Biochemist: The target is a protein containing an AMP-activated protein kinase glycogen-binding domain. Its site combines strands and neighbouring loops, and the binder is an 88-residue minibinder.

The target sequence is: MDKTNKQKNKRRKITFTLEDIEAKEVHLVGNFNDWNVGAHPMKNVGNGKWRKQLALPTGKYEYKFMVDGYWMVDPANEQTCPNCFGTYNSIVSLIV

The starting binder is: QSLLSHFLIFVSKVPKTKRQYKKSLNLLYYWYYEVKQLEKYIEEKTYNYIISNSEIIMKEYKKIIKEYEENGGGEEEEEEGEEEEEEQ

This is the structural model for those sequences.
Amino acid sequence: MDKTNKQKNKRRKITFTLEDIEAKEVHLVGNFNDWNVGAHPMKNVGNGKWRKQLALPTGKYEYKFMVDGYWMVDPANEQTCPNCFGTYNSIVSLIV
Amino acid sequence: QSLLSHFLIFVSKVPKTKRQYKKSLNLLYYWYYEVKQLEKYIEEKTYNYIISNSEIIMKEYKKIIKEYEENGGGEEEEEEGEEEEEEQ
């Protein structure tokens, strides 16, 4: 691998936000944490708003929110991909 | 392929390391909650089969992971995690 691998070590800060959700727990879950529900609890910042900031290498990432036992795509993000259940995962692409 | 076929293929791959058990457990939770959320779209026998077997397998994998941690019988390798920055 050459310079492409070194460019992938550049990390971008990204903030995931979920609004208007009354819940006990919200988790950010995706391929960046191996779909581990427990790895990235989101912070309740009040008024049904939840936030989590990550620094991720460039790349394409799939994710969902887990809201009190229910999966939810990111309603603020139109980009999705299908999954084997006939539903969708959210996608974010971090490029330069 | 059918949902049941995908489930059977997934559970047929037996993990061999603590790391593999942890990853499989994560995906099992993903499966479990998706299937529960889609109950009304899934044939009842298929739903019940996937849900009850998932619960059994999750309990077994948690036990095996705990045994690895207590006995040192598996490879202790931390996931290469993303950096977690401030949450504010």
């Amino acid at each position: 691998m050459d310079k492409t691998n070194k460019q992938k070590n550049k990390r971008r800060k990204i903030t995931f936000t979920l609004e208007d959700i009354e819940a006990k727990e919200v988790h950010l879950v995706g391929n960046f944490n191996d779909w581990n529900v427990g790895a990235h609890p989101m912070k309740n910042v009040g008024n049904g708003k939840w936030r989590k900031q990550l620094a991720l290498p460039t790349g394409k990432y799939e994710y969902k929110f887990m809201v009190d036992g229910y999966w939810m795509v990111d309603p603020a993000n139109e980009q999705t991909c299908p999954n084997c259940f006939g539903t969708y995962n959210s996608i974010v692409s971090l490029i330069v | 392929q059918s949902l049941l076929s995908h489930f059977l293929i997934f559970v047929s791959k037996v993990p061999k390391t603590k790391r593999q058990y942890k990853k499989s457990l994560n995906l099992l939770y993903y499966w479990y909650y998706e299937v529960k959320q889609l109950e009304k779209y899934i044939e009842e026998k298929t739903y019940n089969y996937i849900i009850s077997n998932s619960e059994i397998i999750m309990k077994e994998y948690k036990k095996i992971i705990k045994e690895y941690e207590e006995n040192g019988g598996g490879e202790e390798e931390e996931e290469e995690g993303e950096e977690e920055e401030e949450e504010q």

How do they meet?

Structural biologist: The binder's second helix lies across the target's Trp35, Trp71 and Phe85, with Lys64, Thr87 and Asn89 among the polar residues nearby. The first helix also reaches Phe85. All the structures and outcomes we discuss are computed predictions, plausible but untested by experiment.

Biochemist: What does the binder mutation Y30R do?

Structural biologist: Computed binding goes up sharply, making this the current lead. Tyr30, in the second helix, lies against the target's Trp71 and Phe85 and hydrogen-bonds to Trp71 and Asn89. Arg30 keeps the packing and the Asn89 bond, and also reaches Trp35. Its flat, charged end probably suits these aromatic rings, enough to outweigh the like charge of nearby Lys64. The Trp71 hydrogen bond disappears, as does one from the binder's Glu34 to the target's Thr87.

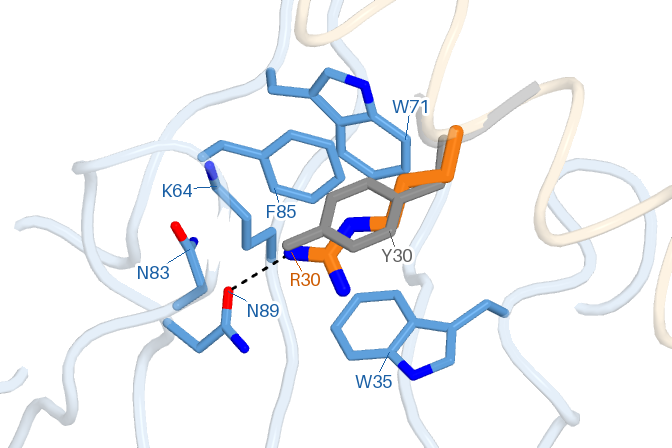
Y30R among target Trp35, Lys64, Trp71, Phe85 and Asn89, with the old side chain gray, the new one orange and target residues blue. Dashes in these pictures mark polar contacts in a single prediction; the text goes by what most predictions agree on, which may be fewer bonds.

Biochemist: With Arg30 in place, what about E87Q?

Structural biologist: Predicted affinity is essentially unchanged, so the lead stays. The binder's position 87 lies in its acidic tail, where neither glutamate nor glutamine holds a steady contact with the target, although the pose shifts.

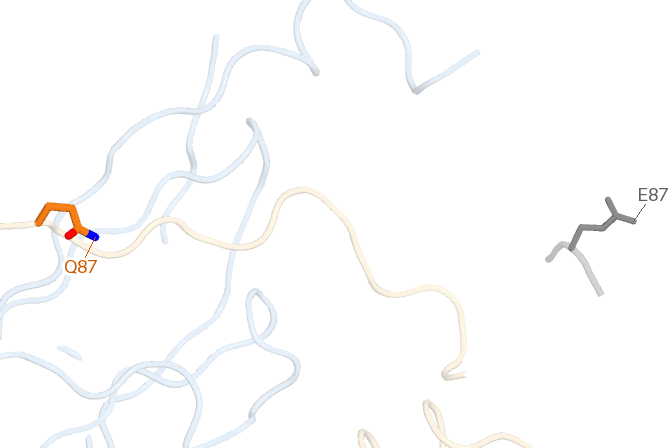
E87Q with the old binder laid onto the new pose and no target residue close enough to draw.

Biochemist: What happens with E34A?

Structural biologist: Computed binding goes down steeply, and we keep Glu34. From the second helix, it forms a salt bridge with the target's Lys64 and rests against Trp71 and Phe85. Alanine has neither the charge nor the reach, which probably explains why the variant has no reliable placement on the target.

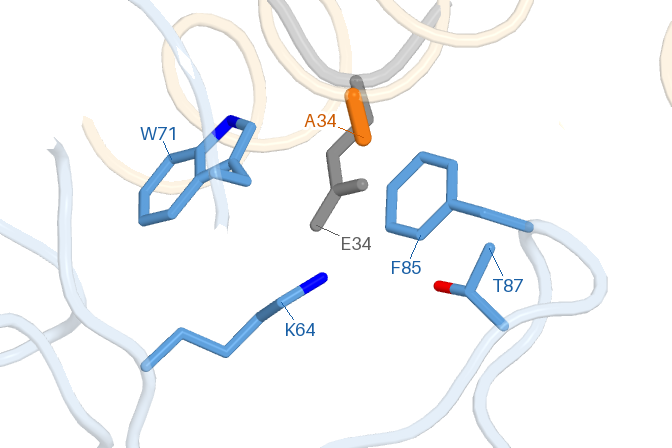
E34A laid onto the earlier design's pose, beside target Lys64, Trp71, Phe85 and Thr87.

Biochemist: How does Y29K fare?

Structural biologist: Predicted affinity holds level, and the mutation is left behind. Although position 29 is on the second helix, neither side chain engages the target consistently here.

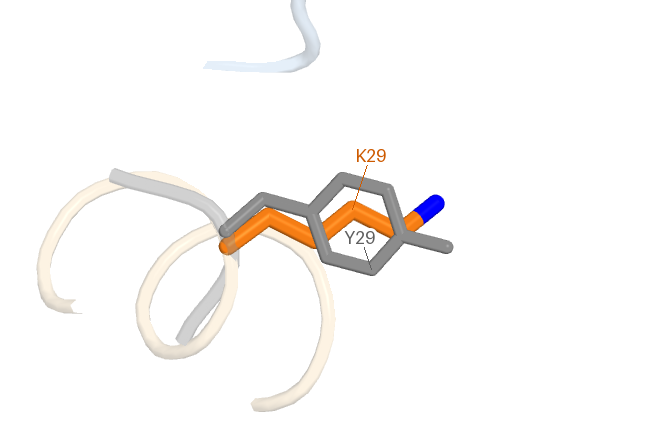
Y29K, with no target residue near enough to draw.

Biochemist: And L3S, in the first helix?

Structural biologist: Predicted affinity decreases, so Leu3 stays. Leucine sits against the target's Phe85, whereas the small, polar serine only grazes Cys84, Phe85 and Gly86. Losing hydrophobic cover for that ring is the likely cost. The binder's Tyr33 also loses contact with Trp71, and Glu34 regains its bond to Thr87 without making up the difference.

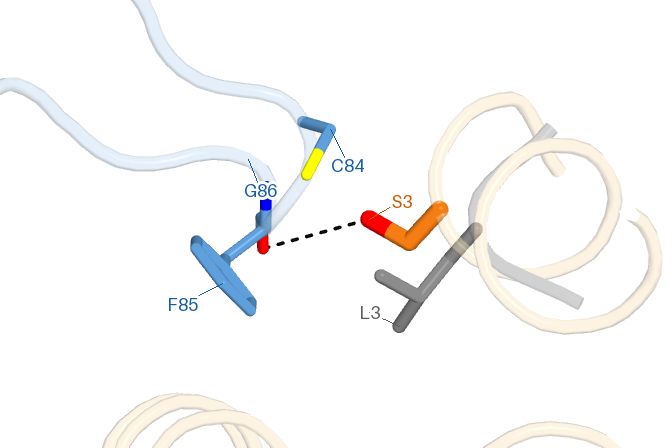
L3S beside target Cys84, Phe85 and Gly86.

Biochemist: What comes of N26H?

Structural biologist: There is little change in computed binding, and we retain Asn26. This second-helix residue hydrogen-bonds to the backbone of the target's Asp34 and lies against Trp35 and Asn36. Histidine instead bonds to and leans on Asn36, apparently an even exchange along this loop.

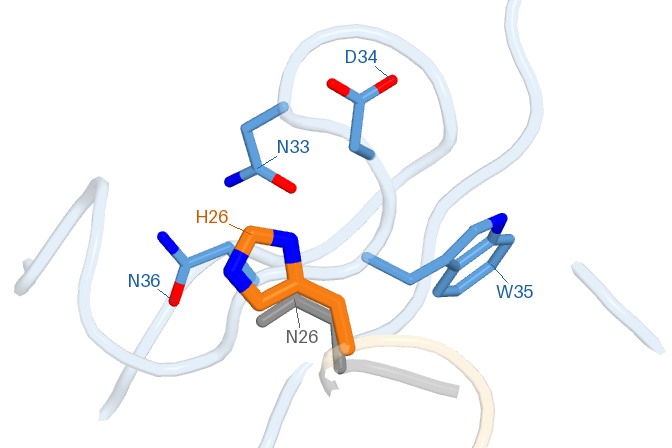
N26H beside target Asn33, Asp34, Trp35 and Asn36.

Biochemist: Suppose we combine H6Y+L27M+E87Q?

Structural biologist: Predicted affinity increases, and the current lead takes on all three. Tyr6 in the first helix meets the target's Cys84, as histidine does. Met27 in the second meets Trp35, as leucine does, and Gln87 still has no steady partner. The contacts leave the gain unexplained. E87Q alone is neutral, which points toward the other two mutations, but neither is isolated.

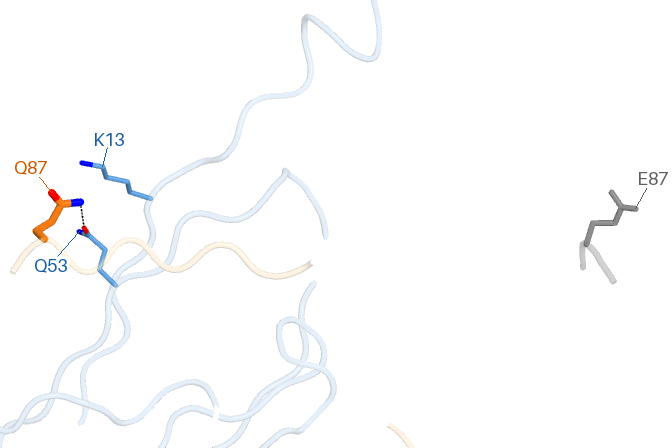
E87Q with the old binder laid onto the new pose, near target Lys13 and Gln53.

Biochemist: What does M27I do to that design?

Structural biologist: Computed binding goes down, and Met27 remains. Both side chains contact the target's Trp35, but the pose shifts with isoleucine. It branches right beside the backbone, so it may fit against the ring less easily than flexible methionine.

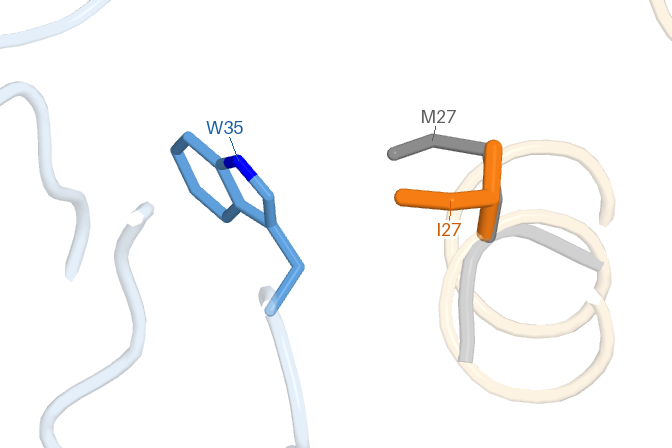
M27I next to target Trp35.

Biochemist: What is the result of L38Q?

Structural biologist: Computed binding goes up, and Gln38 joins the current lead. Leu38, on the second helix, rests on the target's Phe85 and Thr87. Glutamine keeps the Thr87 contact and hydrogen-bonds to the backbone of Phe85, while the binder's Glu34 recovers its bond to Thr87. An amide plausibly suits this spot because it can pair with backbone atoms that leucine can only cover.

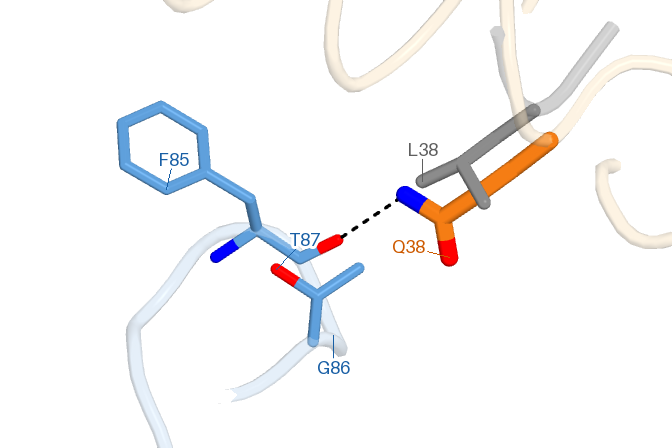
L38Q beside target Phe85, Gly86 and Thr87.

Biochemist: Back in the tail, what about Q87N?

Structural biologist: Predicted affinity stays about the same, so Gln87 is kept. Shortening the side chain leaves it as before, with no lasting target contact.

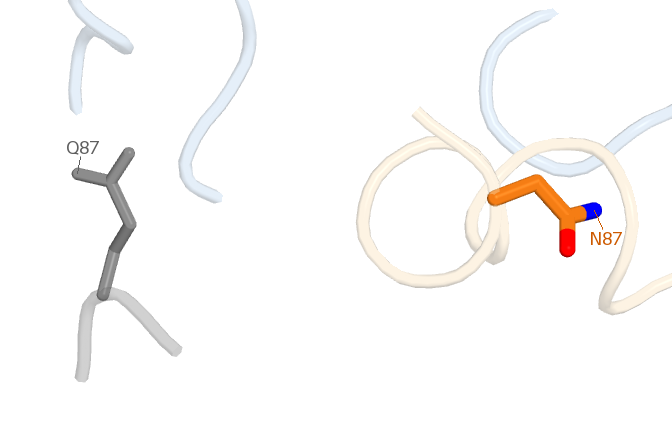
Q87N with the old binder laid onto the new pose and no target residue within drawing range.

Biochemist: How about N26P+R30Q+E82Q?

Structural biologist: Predicted affinity decreases greatly, and the set is dropped. The variant has no trustworthy pose. In the lead, Asn26 bonds to the target's Asp34 backbone, Arg30 lies among the aromatic rings, and the tail's Glu82 only brushes His40. Proline could disrupt the helix, and glutamine lacks arginine's reach and charge, but this round cannot apportion the loss.

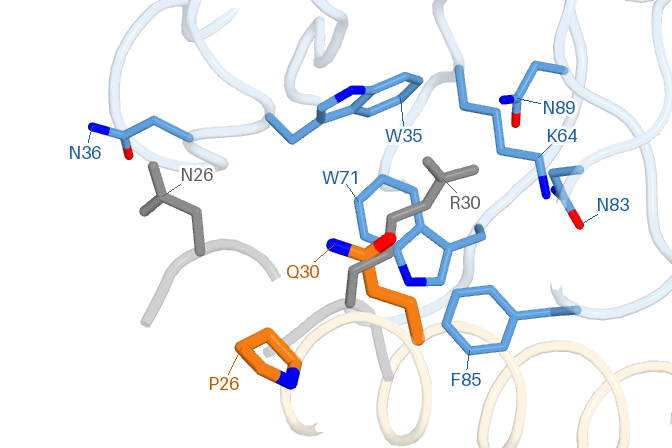
R30Q and N26P near target Trp35, Asn36, Trp71, Phe85 and Asn89.

Biochemist: What does Y33M+Q38E+E82R give?

Structural biologist: Computed binding hardly moves, and the lead is unchanged. On the second helix, Tyr33 contacts the target's Met66, while Met33 also reaches Gly69 and Trp71. Glu38 stays against Thr87 but loses the bond to the Phe85 backbone, and Arg82 has no steady partner in place of the faint His40 contact. Extra packing might offset the lost bond, or each change might simply matter little.

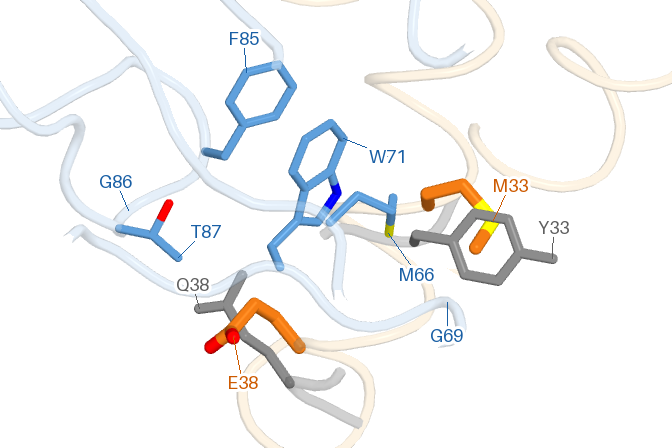
Y33M and Q38E beside target Met66, Gly69, Trp71, Phe85 and Thr87.

Biochemist: And Y29I+E34L+Q88F?

Structural biologist: Computed binding goes down a long way, so none is adopted. No dependable pose emerges. In the current lead, Tyr29 now touches the target's Val37, while Gln88 at the tail's end has no regular contact. Leu34 could offer packing, but cannot pair with Lys64 or Thr87 as glutamate does. Given E34A, that is the likeliest cause, though the other mutations may contribute.

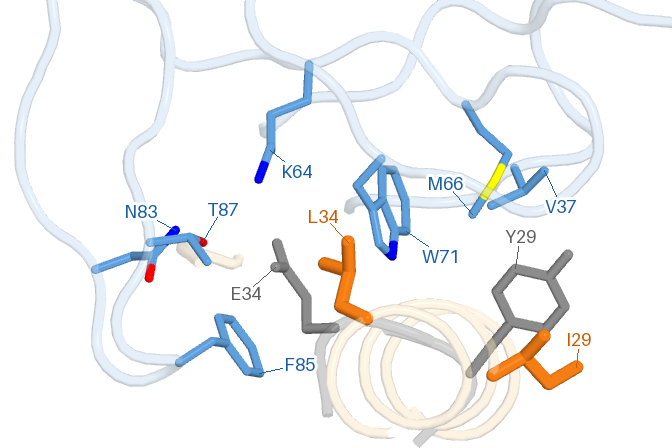
E34L and Y29I laid onto the earlier design's pose, near target Val37, Lys64, Trp71, Phe85 and Thr87.

Biochemist: What happens with E34Y+Q37A+E84A?

Structural biologist: There is a large decrease in predicted affinity, and the lead stands. This variant cannot be placed with confidence either. Tyrosine removes the charge facing the target's Lys64. Ala37 removes a second-helix glutamine that lies against Tyr70 and Trp71 and bonds to the Trp71 backbone. Ala84 removes the tail's salt bridge to Lys52. The result fits a need for Glu34, without separating these effects.

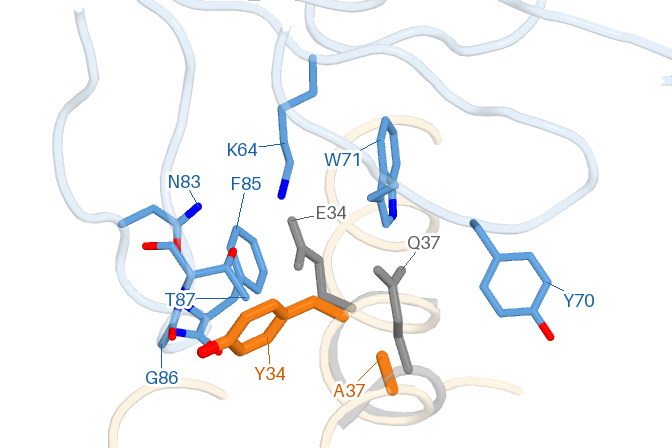
E34Y and Q37A laid onto the earlier design's pose, near target Lys64, Tyr70, Trp71, Phe85 and Thr87.

Biochemist: What about E84D by itself?

Structural biologist: Computed binding is much the same, and Glu84 stays. The shorter aspartate loses the salt bridge to the target's Lys52, and the pose shifts. That bridge, made from a presumably mobile tail, seems to contribute little.

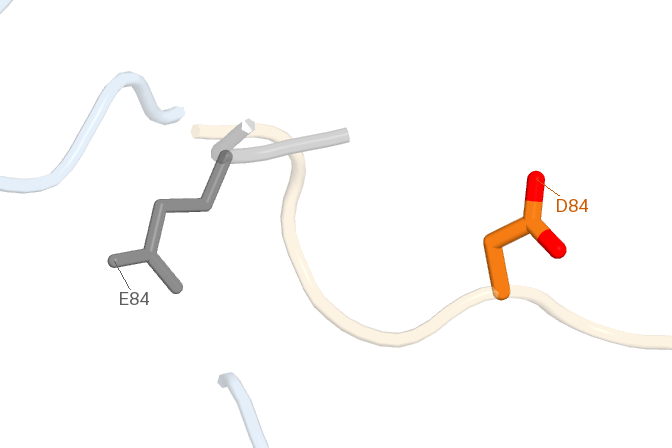
E84D with the old binder laid onto the new pose and no target residue close enough to show.

Biochemist: What does R30Y do in the present background?

Structural biologist: Predicted affinity decreases markedly, so we keep Arg30. Tyrosine still lies against the target's Trp71 and Phe85 and hydrogen-bonds to Asn89, adding a bond to Asn83, but it misses Trp35. The binder's Gln38 also loses its bond to the Phe85 backbone. New contacts from the binder's Trp31 to Cys84 and Val35 to Phe85 do not compensate. As in the first round, arginine appears to fit this aromatic cluster better.

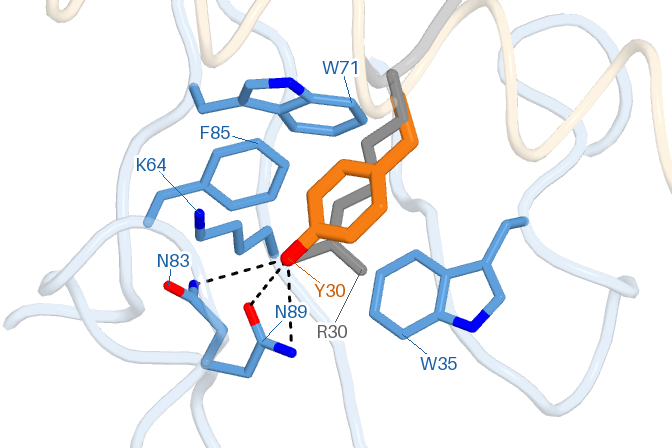
R30Y among target Trp35, Lys64, Trp71, Asn83, Phe85 and Asn89.

Biochemist: How does L3A+Y33W+Q38N turn out?

Structural biologist: Computed binding goes down substantially, and these mutations are discarded. Ala3 leaves the target's Phe85 and only skims Cys84. Bulky Trp33 gives up Met66 for glancing contact with Gly69 and Trp71. The shorter Asn38 loses the Phe85 backbone bond and scarcely reaches Thr87. The binder's Trp31 gains contact with Cys84, but all three mutated positions loosen, and no single one can be blamed.

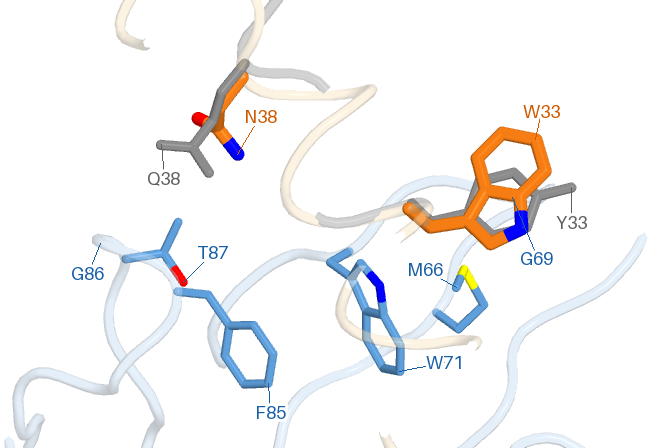
Y33W and Q38N beside target Met66, Gly69, Trp71, Phe85 and Thr87.

Biochemist: Which design comes out best overall?

Structural biologist: The one carrying H6Y+L27M+Y30R+L38Q+E87Q. Its predicted affinity is far higher than the starting binder's, and its interface is modelled with confidence.

Its sequence is: QSLLSYFLIFVSKVPKTKRQYKKSLNMLYRWYYEVKQQEKYIEEKTYNYIISNSEIIMKEYKKIIKEYEENGGGEEEEEEGEEEEEQQ

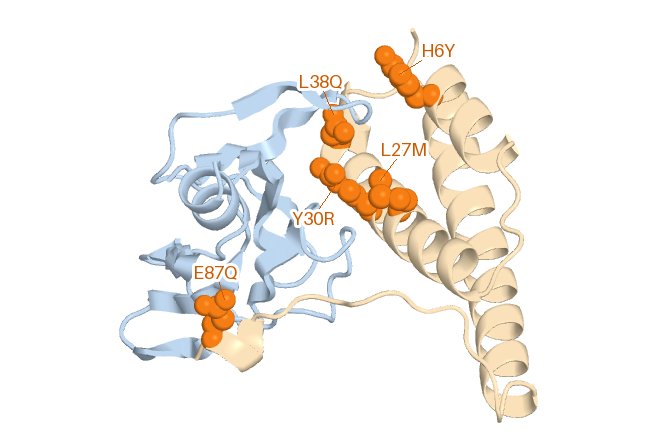
The whole final complex, with the target pale blue, the binder pale orange and side chains that differ from the start as orange spheres.

Biochemist: So what does this target want from a binder?

Structural biologist: The predictions favor a helix laid across the target's Trp35, Trp71 and Phe85, with arginine at binder position 30 among those rings and glutamate at 34 paired with Lys64. These two positions have the strongest support.

Around them, the predictions favor leucine at 3 to cover Phe85, flexible methionine at 27 against Trp35, and glutamine at 38 to reach the Phe85 backbone. The binder's Tyr6 on Cys84, Trp31 on Phe85 and Gln37 on Trp71 complete the patch, though their individual contributions are unresolved. Position 26 accepts asparagine or histidine, and tail positions 84 and 87 tolerate conservative changes.

The predictions argue against removing the acid at 34, returning to tyrosine at 30, or using a small polar residue at 3 or isoleucine at 27. Proline at 26, tryptophan at 33 and asparagine at 38 also warrant caution, although each appears only alongside other mutations.